Q: The target is a DUF2620 domain-containing protein from the Terrabacteria group.

Target sequence: MKIAIGGMQKREMEEAVKKACPEAETIVTTDMGAVPLLKDGRADYYFGACESGGGAAISILIGLMGYGKCCTVCKNGGKPNEEEIRKYVKDGKICFGMTVSNIDGTVPVLMKVLLEQENH

Starting minibinder sequence: SFFDGFSKEDKKFAKKFLKDVEKNLKKRGEFDDEPRENYKDFLKEALKNGEKDEVDLFIKLLKKQ

The predicted pose of the binder on its target:
């Protein structure tokens, strides 16, 4: 599993991903830099955090990957919803935005769902 | 409003950016309230960080889609 990391607090994001899945490969990059990685298959997913709850981080991905591939999995003041994330992953979402304030609460839930998808 | 607190120059930049994004996403059938709010958030963070050149590059790439 190869995860391109953009947005803000990239090192905190990388640490959260590695904690949830030590075997995951992380590629710390920029939001625009993630686009060719995803299109070329050098990354499977994009994770990005922003202050406003994930919208800013995925805006470049929406424009350059397509709206149908992008979603926000935790907004400011909210919590990740595992069933909602399962629907996003089932619907083919591969670009995931979240608030910087809850990277540690969001990444474990998101990784659980993504690992479930890969095992089937 | 979203523009409150923007300098005159930043307000002009922001309005142009949002208009360009709306125009290009409408061509693709991918424009509604959610992308609009995402790009407002993106713009506010980019202006806070002084990233106008990155925003201009994004628009250039978006127009190539």
């Amino acid at each position: 599993m190869k995860i391109a990391i953009g947005g803000m607090q990239k090192r905190e994001m990388e640490e959260a991903v590695k904690k949830a899945c030590p075997e995951a490969e992380t590629i710390v990059t920029t939001d625009m830099g993630a686009v060719p990685l995803l299109k070329d298959g050098r990354a499977d997913y994009y994770f990005g955090a922003c202050e406003s709850g994930g919208g800013a981080a995925i805006s470049i991905l929406i424009g350059l990957m397509g709206y149908g591939k992008c979603c926000t999995v935790c907004k400011n003041g909210g919590k990740p919803n595992e069933e909602e994330i399962r629907k996003y992953v089932k619907d083919g979402k591969i670009c995931f935005g979240m608030t910087v304030s809850n990277i540690d609460g969001t990444v474990p839930v998101l990784m659980k769902v993504l690992l479930e998808q890969e095992n089937h | 409003s979203f523009f409150d607190g923007f300098s005159k120059e930043d307000k002009k930049f922001a309005k142009k950016f949002l208009k360009d994004v709306e125009k290009n996403l409408k061509k693709r059938g991918e424009f509604d309230d959610e992308p609009r709010e995402n790009y407002k958030d993106f713009l506010k963070e980019a202006l806070k960080n002084g990233e106008k050149d990155e925003v201009d590059l994004f628009i250039k790439l978006l127009k190539k889609q």

A: All structures and effects on binding described here come from computational prediction, not laboratory measurement.

Q: What happens when the binder's glutamine 65 is mutated to arginine?

A: The variant ranks lower than the starting design. Gln65, at the binder's C-terminus, rests against the target's Leu64. Arginine is longer and positively charged, but the model cannot place this variant reliably, so the cause is unclear.

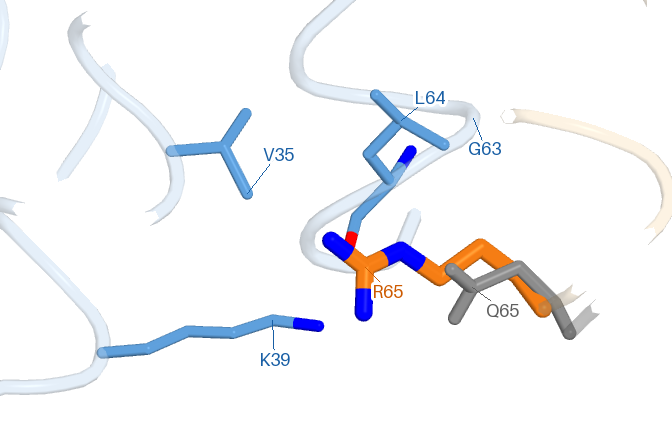
Glutamine 65 to arginine, overlaid on the earlier pose near target Lys39 and Leu64, with the old side chain gray, the new one orange and target residues blue. These views use one predicted model apiece and draw its polar contacts as dashes; the text counts only contacts that most of the models share.

Q: What about glutamate 54 to methionine, in the binder's third helix?

A: It underperforms the starting design in silico. Glu54 lies against the target's Met32, which might seem a natural partner for another methionine. The variant's binding position is uncertain, however, and the contacts offer no explanation.

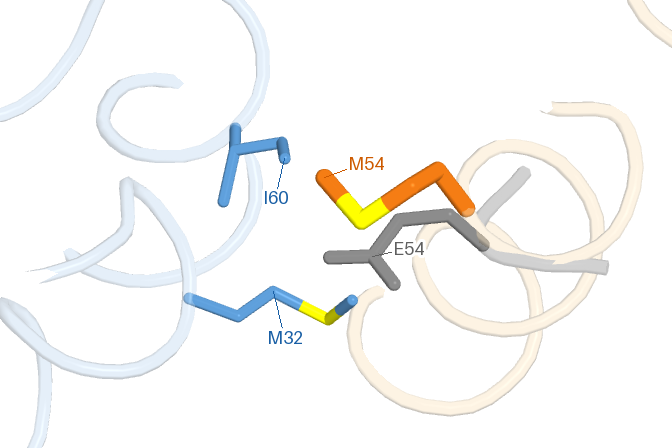
Glutamate 54 to methionine, overlaid on the earlier pose, with target Met32 and Ile60.

Q: And tyrosine 39 to histidine, in the second helix?

A: The modelled interface deteriorates. Tyr39 hydrogen-bonds to the backbone of the target's Ser59 and Gly63 while leaning on Ser59 and Ile62. No dependable pose emerges with histidine, which is probably too short to do both jobs.

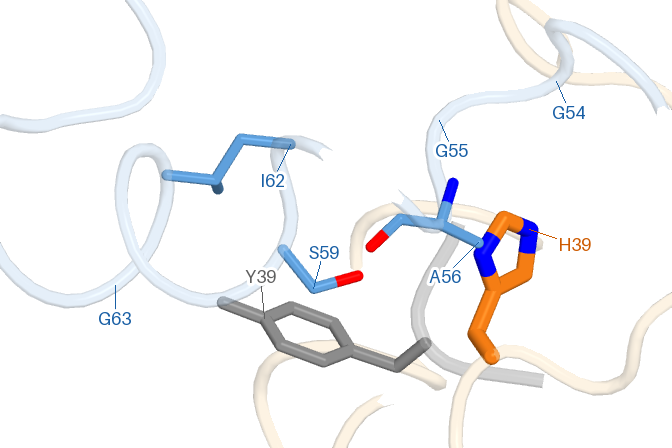
Tyrosine 39 to histidine, with target Ser59, Ile62 and Gly63.

Q: How does phenylalanine 42 to tyrosine fare, in the same helix?

A: This variant outperforms the starting design in silico and becomes the best design so far. Both rings cover the target's Ala56, Ser59 and Ile60. The added hydroxyl may suit a partly polar surface, but no new hydrogen bond appears to account for the gain.

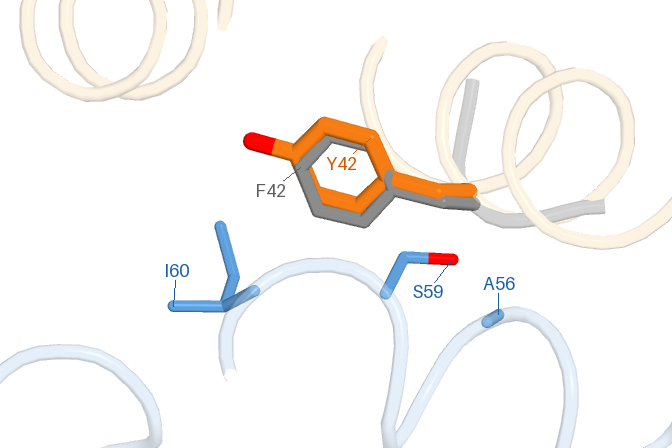
Phenylalanine 42 to tyrosine, with target Ala56, Ser59 and Ile60.

Q: With Tyr42 carried forward, what does leucine 61 to phenylalanine do?

A: It ranks below the best design so far. Leu61, in the binder's third helix, meets the target's Leu64, whereas phenylalanine touches Met32 instead. The bulkier ring apparently trades a well-fitted hydrophobic contact for a less useful one.

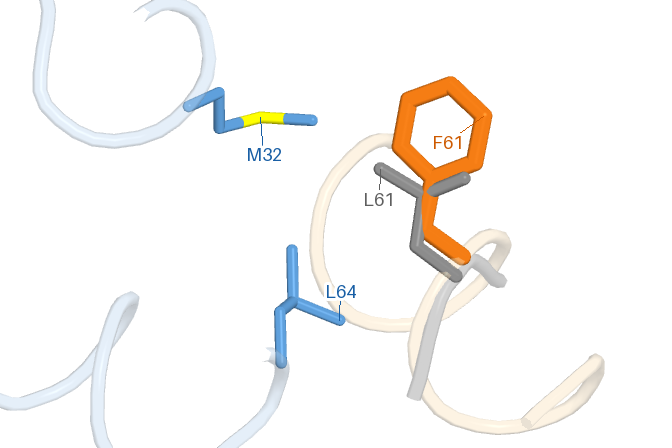
Leucine 61 to phenylalanine, with target Met32 and Leu64.

Q: And next door, leucine 62 to methionine?

A: The variant underperforms in silico. The binder's Leu62 sits over the target's Gly63, where the lack of a side chain allows a close approach. Flexible methionine may fill that space less snugly, though the model gives no trustworthy pose to check.

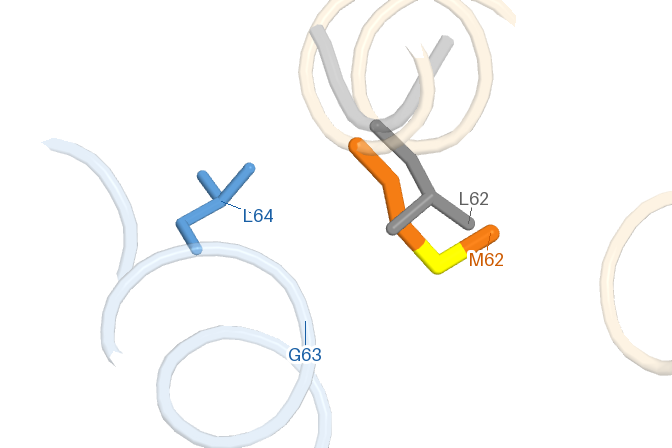
Leucine 62 to methionine, overlaid on the earlier pose, with target Gly63 and Leu64.

Q: What comes of leucine 57 to aspartate, also in the third helix?

A: The modelled interface deteriorates sharply. Leu57 makes a hydrophobic contact with the target's Met32, and with aspartate the binder's placement becomes uncertain. A short, charged side chain is probably costly to bury against methionine.

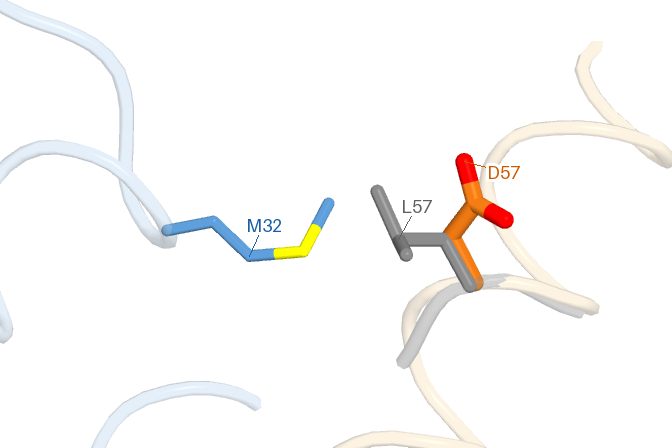
Leucine 57 to aspartate, overlaid on the earlier pose, with target Met32.

Q: What about asparagine 38 to phenylalanine, in the second helix?

A: It ranks far higher and becomes the best design so far. Asn38 touches the target's Gly55 and Ile62, and its backbone hydrogen-bonds to Ser59. Phenylalanine keeps all of this and also reaches the target's Ile58 and Thr72. The ring seems to fill a largely nonpolar patch that asparagine only partly covers.

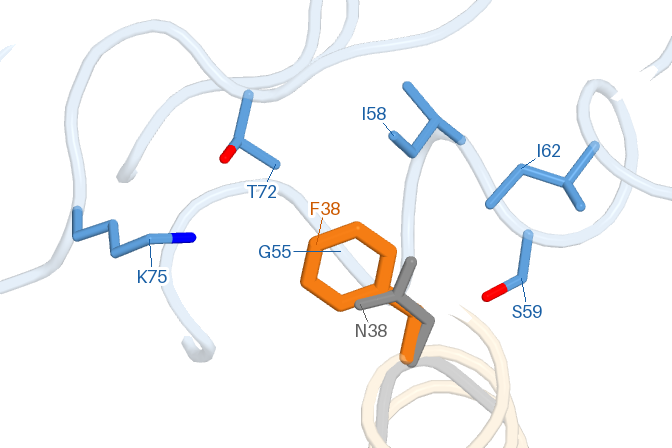
Asparagine 38 to phenylalanine, with target Gly55, Ile58, Ser59, Ile62 and Thr72.

Q: From the design with Phe38 and Tyr42, how does phenylalanine 38 to histidine compare?

A: It underperforms by a wide margin in silico. Histidine retains the contacts with the target's Gly55, Ser59 and Ile62 and adds a hydrogen bond to the Gly54 backbone, but loses Ile58 and Thr72. Farther along the helix, the binder's Asp41 leaves the target's Ser52, and its Glu45 and Lys48 lose their bonds to the target's Glu51. The new hydrogen bond apparently cannot make up for these losses.

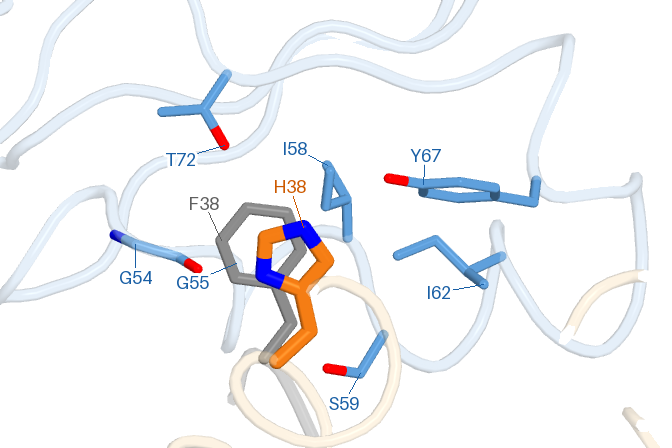
Phenylalanine 38 to histidine, with target Gly54, Gly55, Ile58, Ile62 and Thr72.

Q: What does glutamine 65 to glutamate do?

A: The variant ranks far below the best design so far. Glutamate forms a salt bridge with the target's Lys39 in place of glutamine's contact with Leu64, and the binder's Glu45 loses its hydrogen bond to the target's Glu51 backbone. A salt bridge at a chain end, probably exposed to water, may be worth less than what it replaces.

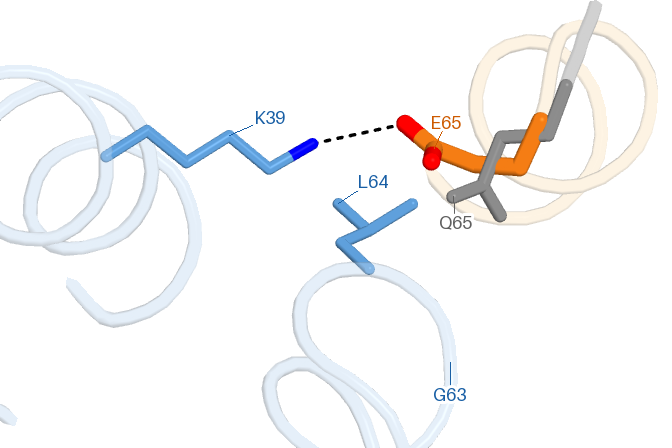
Glutamine 65 to glutamate, with target Lys39, Gly63 and Leu64.

Q: And glutamate 45 to lysine, in the binder's second helix?

A: The modelled interface deteriorates greatly. In the best design so far, Glu45 hydrogen-bonds to the backbone of the target's Glu51 and Ser52 and touches Ala56. Lysine finds no lasting partner, while the binder's Asp41 loses the target's Ser52 and its Lys48 loses a salt bridge to Glu51. Although a positive charge looks attractive near Glu51, this loop probably needs a hydrogen-bond acceptor for its backbone amides.

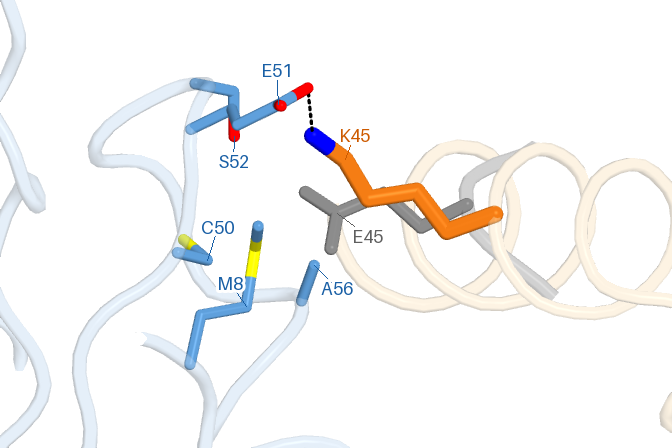
Glutamate 45 to lysine, with target Glu51, Ser52 and Ala56.

Q: How about arginine 28 to lysine, in the first helix?

A: It ranks much lower. Arg28 hydrogen-bonds to the backbone of the target's Ile62 and Gly63, while lysine reaches only Gly63. The binder's Glu45 also ends up near the like charge of the target's Glu51. Arginine's broad guanidinium group probably bridges neighbouring carbonyls better than lysine's amine.

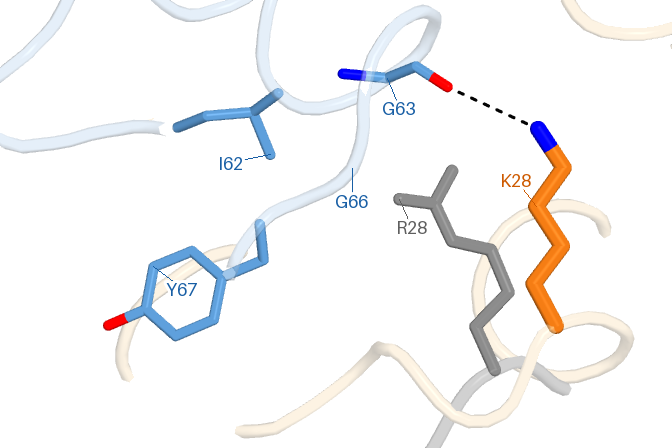
Arginine 28 to lysine, with target Ile62, Gly63 and Tyr67.

Q: What happens with glutamine 65 to tyrosine?

A: In silico, it heavily underperforms the best design so far. Glutamine's contact with the target's Leu64 gives way to an unresolved binding position. With arginine and glutamate also ranking lower, the site may prefer a neutral side chain of moderate size.

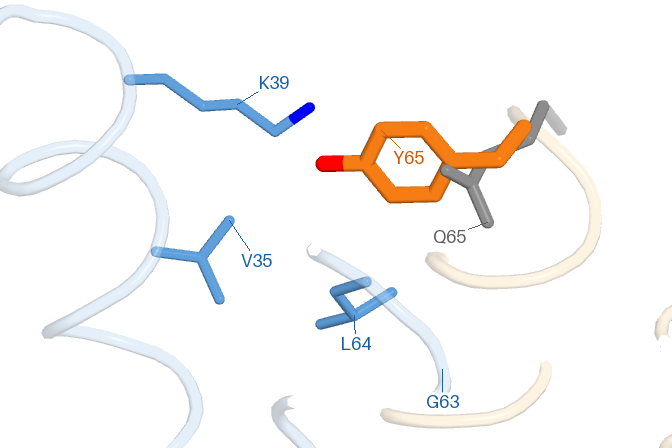
Glutamine 65 to tyrosine, with target Val35, Lys39 and Leu64.

Q: And aspartate 41 to glutamate, in the second helix?

A: The modelled interface deteriorates markedly. Asp41 nestles against the target's Ser52 and Ala56, which glutamate only grazes, and the binder's Glu45 sits close to the target's negative Glu51. Since the mutation preserves charge, the extra length is the likely problem.

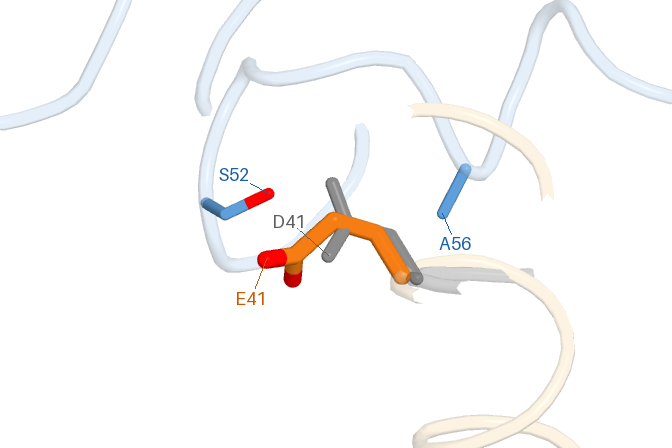
Aspartate 41 to glutamate, with target Ser52 and Ala56.

Q: What about glutamate 30 to phenylalanine, in the loop after the first helix?

A: The variant ranks far lower. Glu30 both touches the target's Tyr67 and hydrogen-bonds to its backbone, and phenylalanine keeps only the touch. The binder's Arg28 loses its bond to Ile62 and its Asp41 leaves Ser52, while its Glu54 gains contact with Met32 and its Glu45 nears the like-charged Glu51. The lost hydrogen bond may help hold the binder in register.

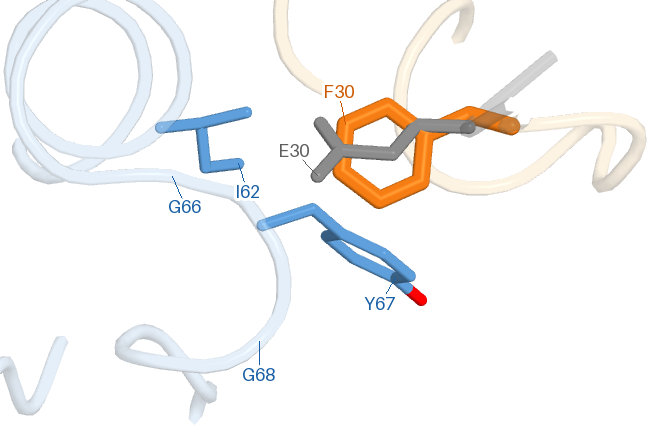
Glutamate 30 to phenylalanine, with target Ile62, Gly66 and Tyr67.

Q: How does phenylalanine 38 to glutamate fare?

A: It underperforms severely in silico. The binder's backbone hydrogen bond to the target's Ser59 survives, but the side-chain contacts with Gly55, Ile58, Ile62 and Thr72 vanish. Together with asparagine and histidine, this suggests that the patch rewards a large nonpolar group.

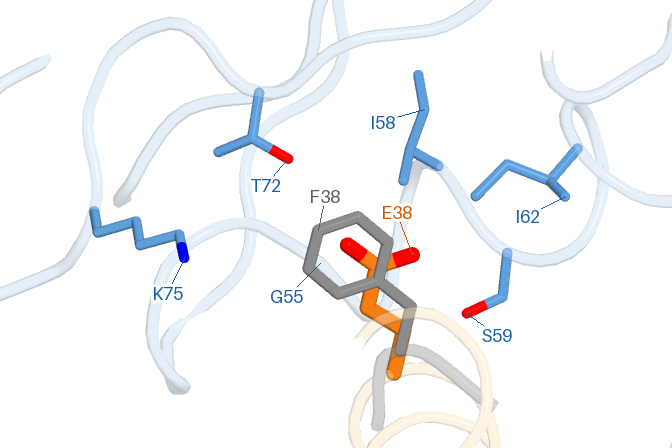
Phenylalanine 38 to glutamate, with target Gly55, Ile58, Ser59, Ile62 and Thr72.

Q: Which design is best overall?

A: The one combining phenylalanine 42 to tyrosine with asparagine 38 to phenylalanine. It ranks far higher than the starting design, and its interface is predicted with confidence.

Final sequence: SFFDGFSKEDKKFAKKFLKDVEKNLKKRGEFDDEPREFYKDYLKEALKNGEKDEVDLFIKLLKKQ

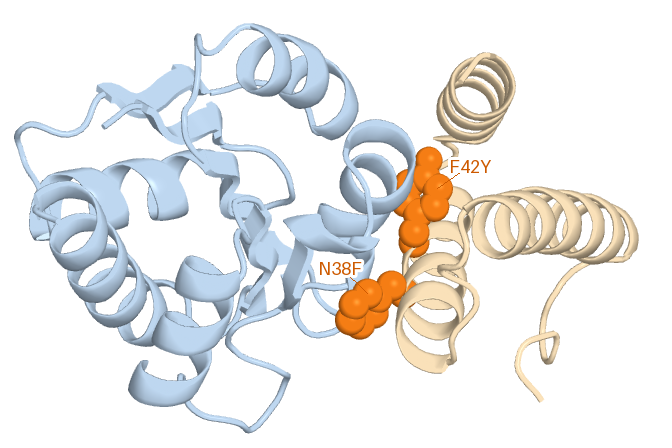
The final complex, with the target pale blue, the binder pale orange and the mutated side chains Phe38 and Tyr42 as orange spheres.

Q: What does this target want from a binder?

A: The predictions favor aromatic side chains along the target's helical stretch from Gly55 to Leu64. The binder's Phe38 brings the largest gain, covering Ile58, Ile62 and Thr72, while Tyr39 bonds to the target backbone and Tyr42 covers Ala56 to Ile60. In the binder's third helix, they favor leucines at 57, 61 and 62, facing Met32, Leu64 and Gly63. The binder's Phe58 also lies on this surface, though it is untested.

Around that core, the predictions favor polar groups that fit the target's backbone: the binder's Arg28 at Ile62 and Gly63, its Glu30 at Tyr67, and its Glu45 at Glu51 and Ser52, supported by the short Asp41 and the Lys48 salt bridge. They also favor keeping the binder's Glu54 and Gln65.

They disfavor polar or charged side chains at binder position 38, a charge at 57, and mutations that sacrifice backbone hydrogen bonds or close packing, even when the replacement looks conservative or offers a new salt bridge.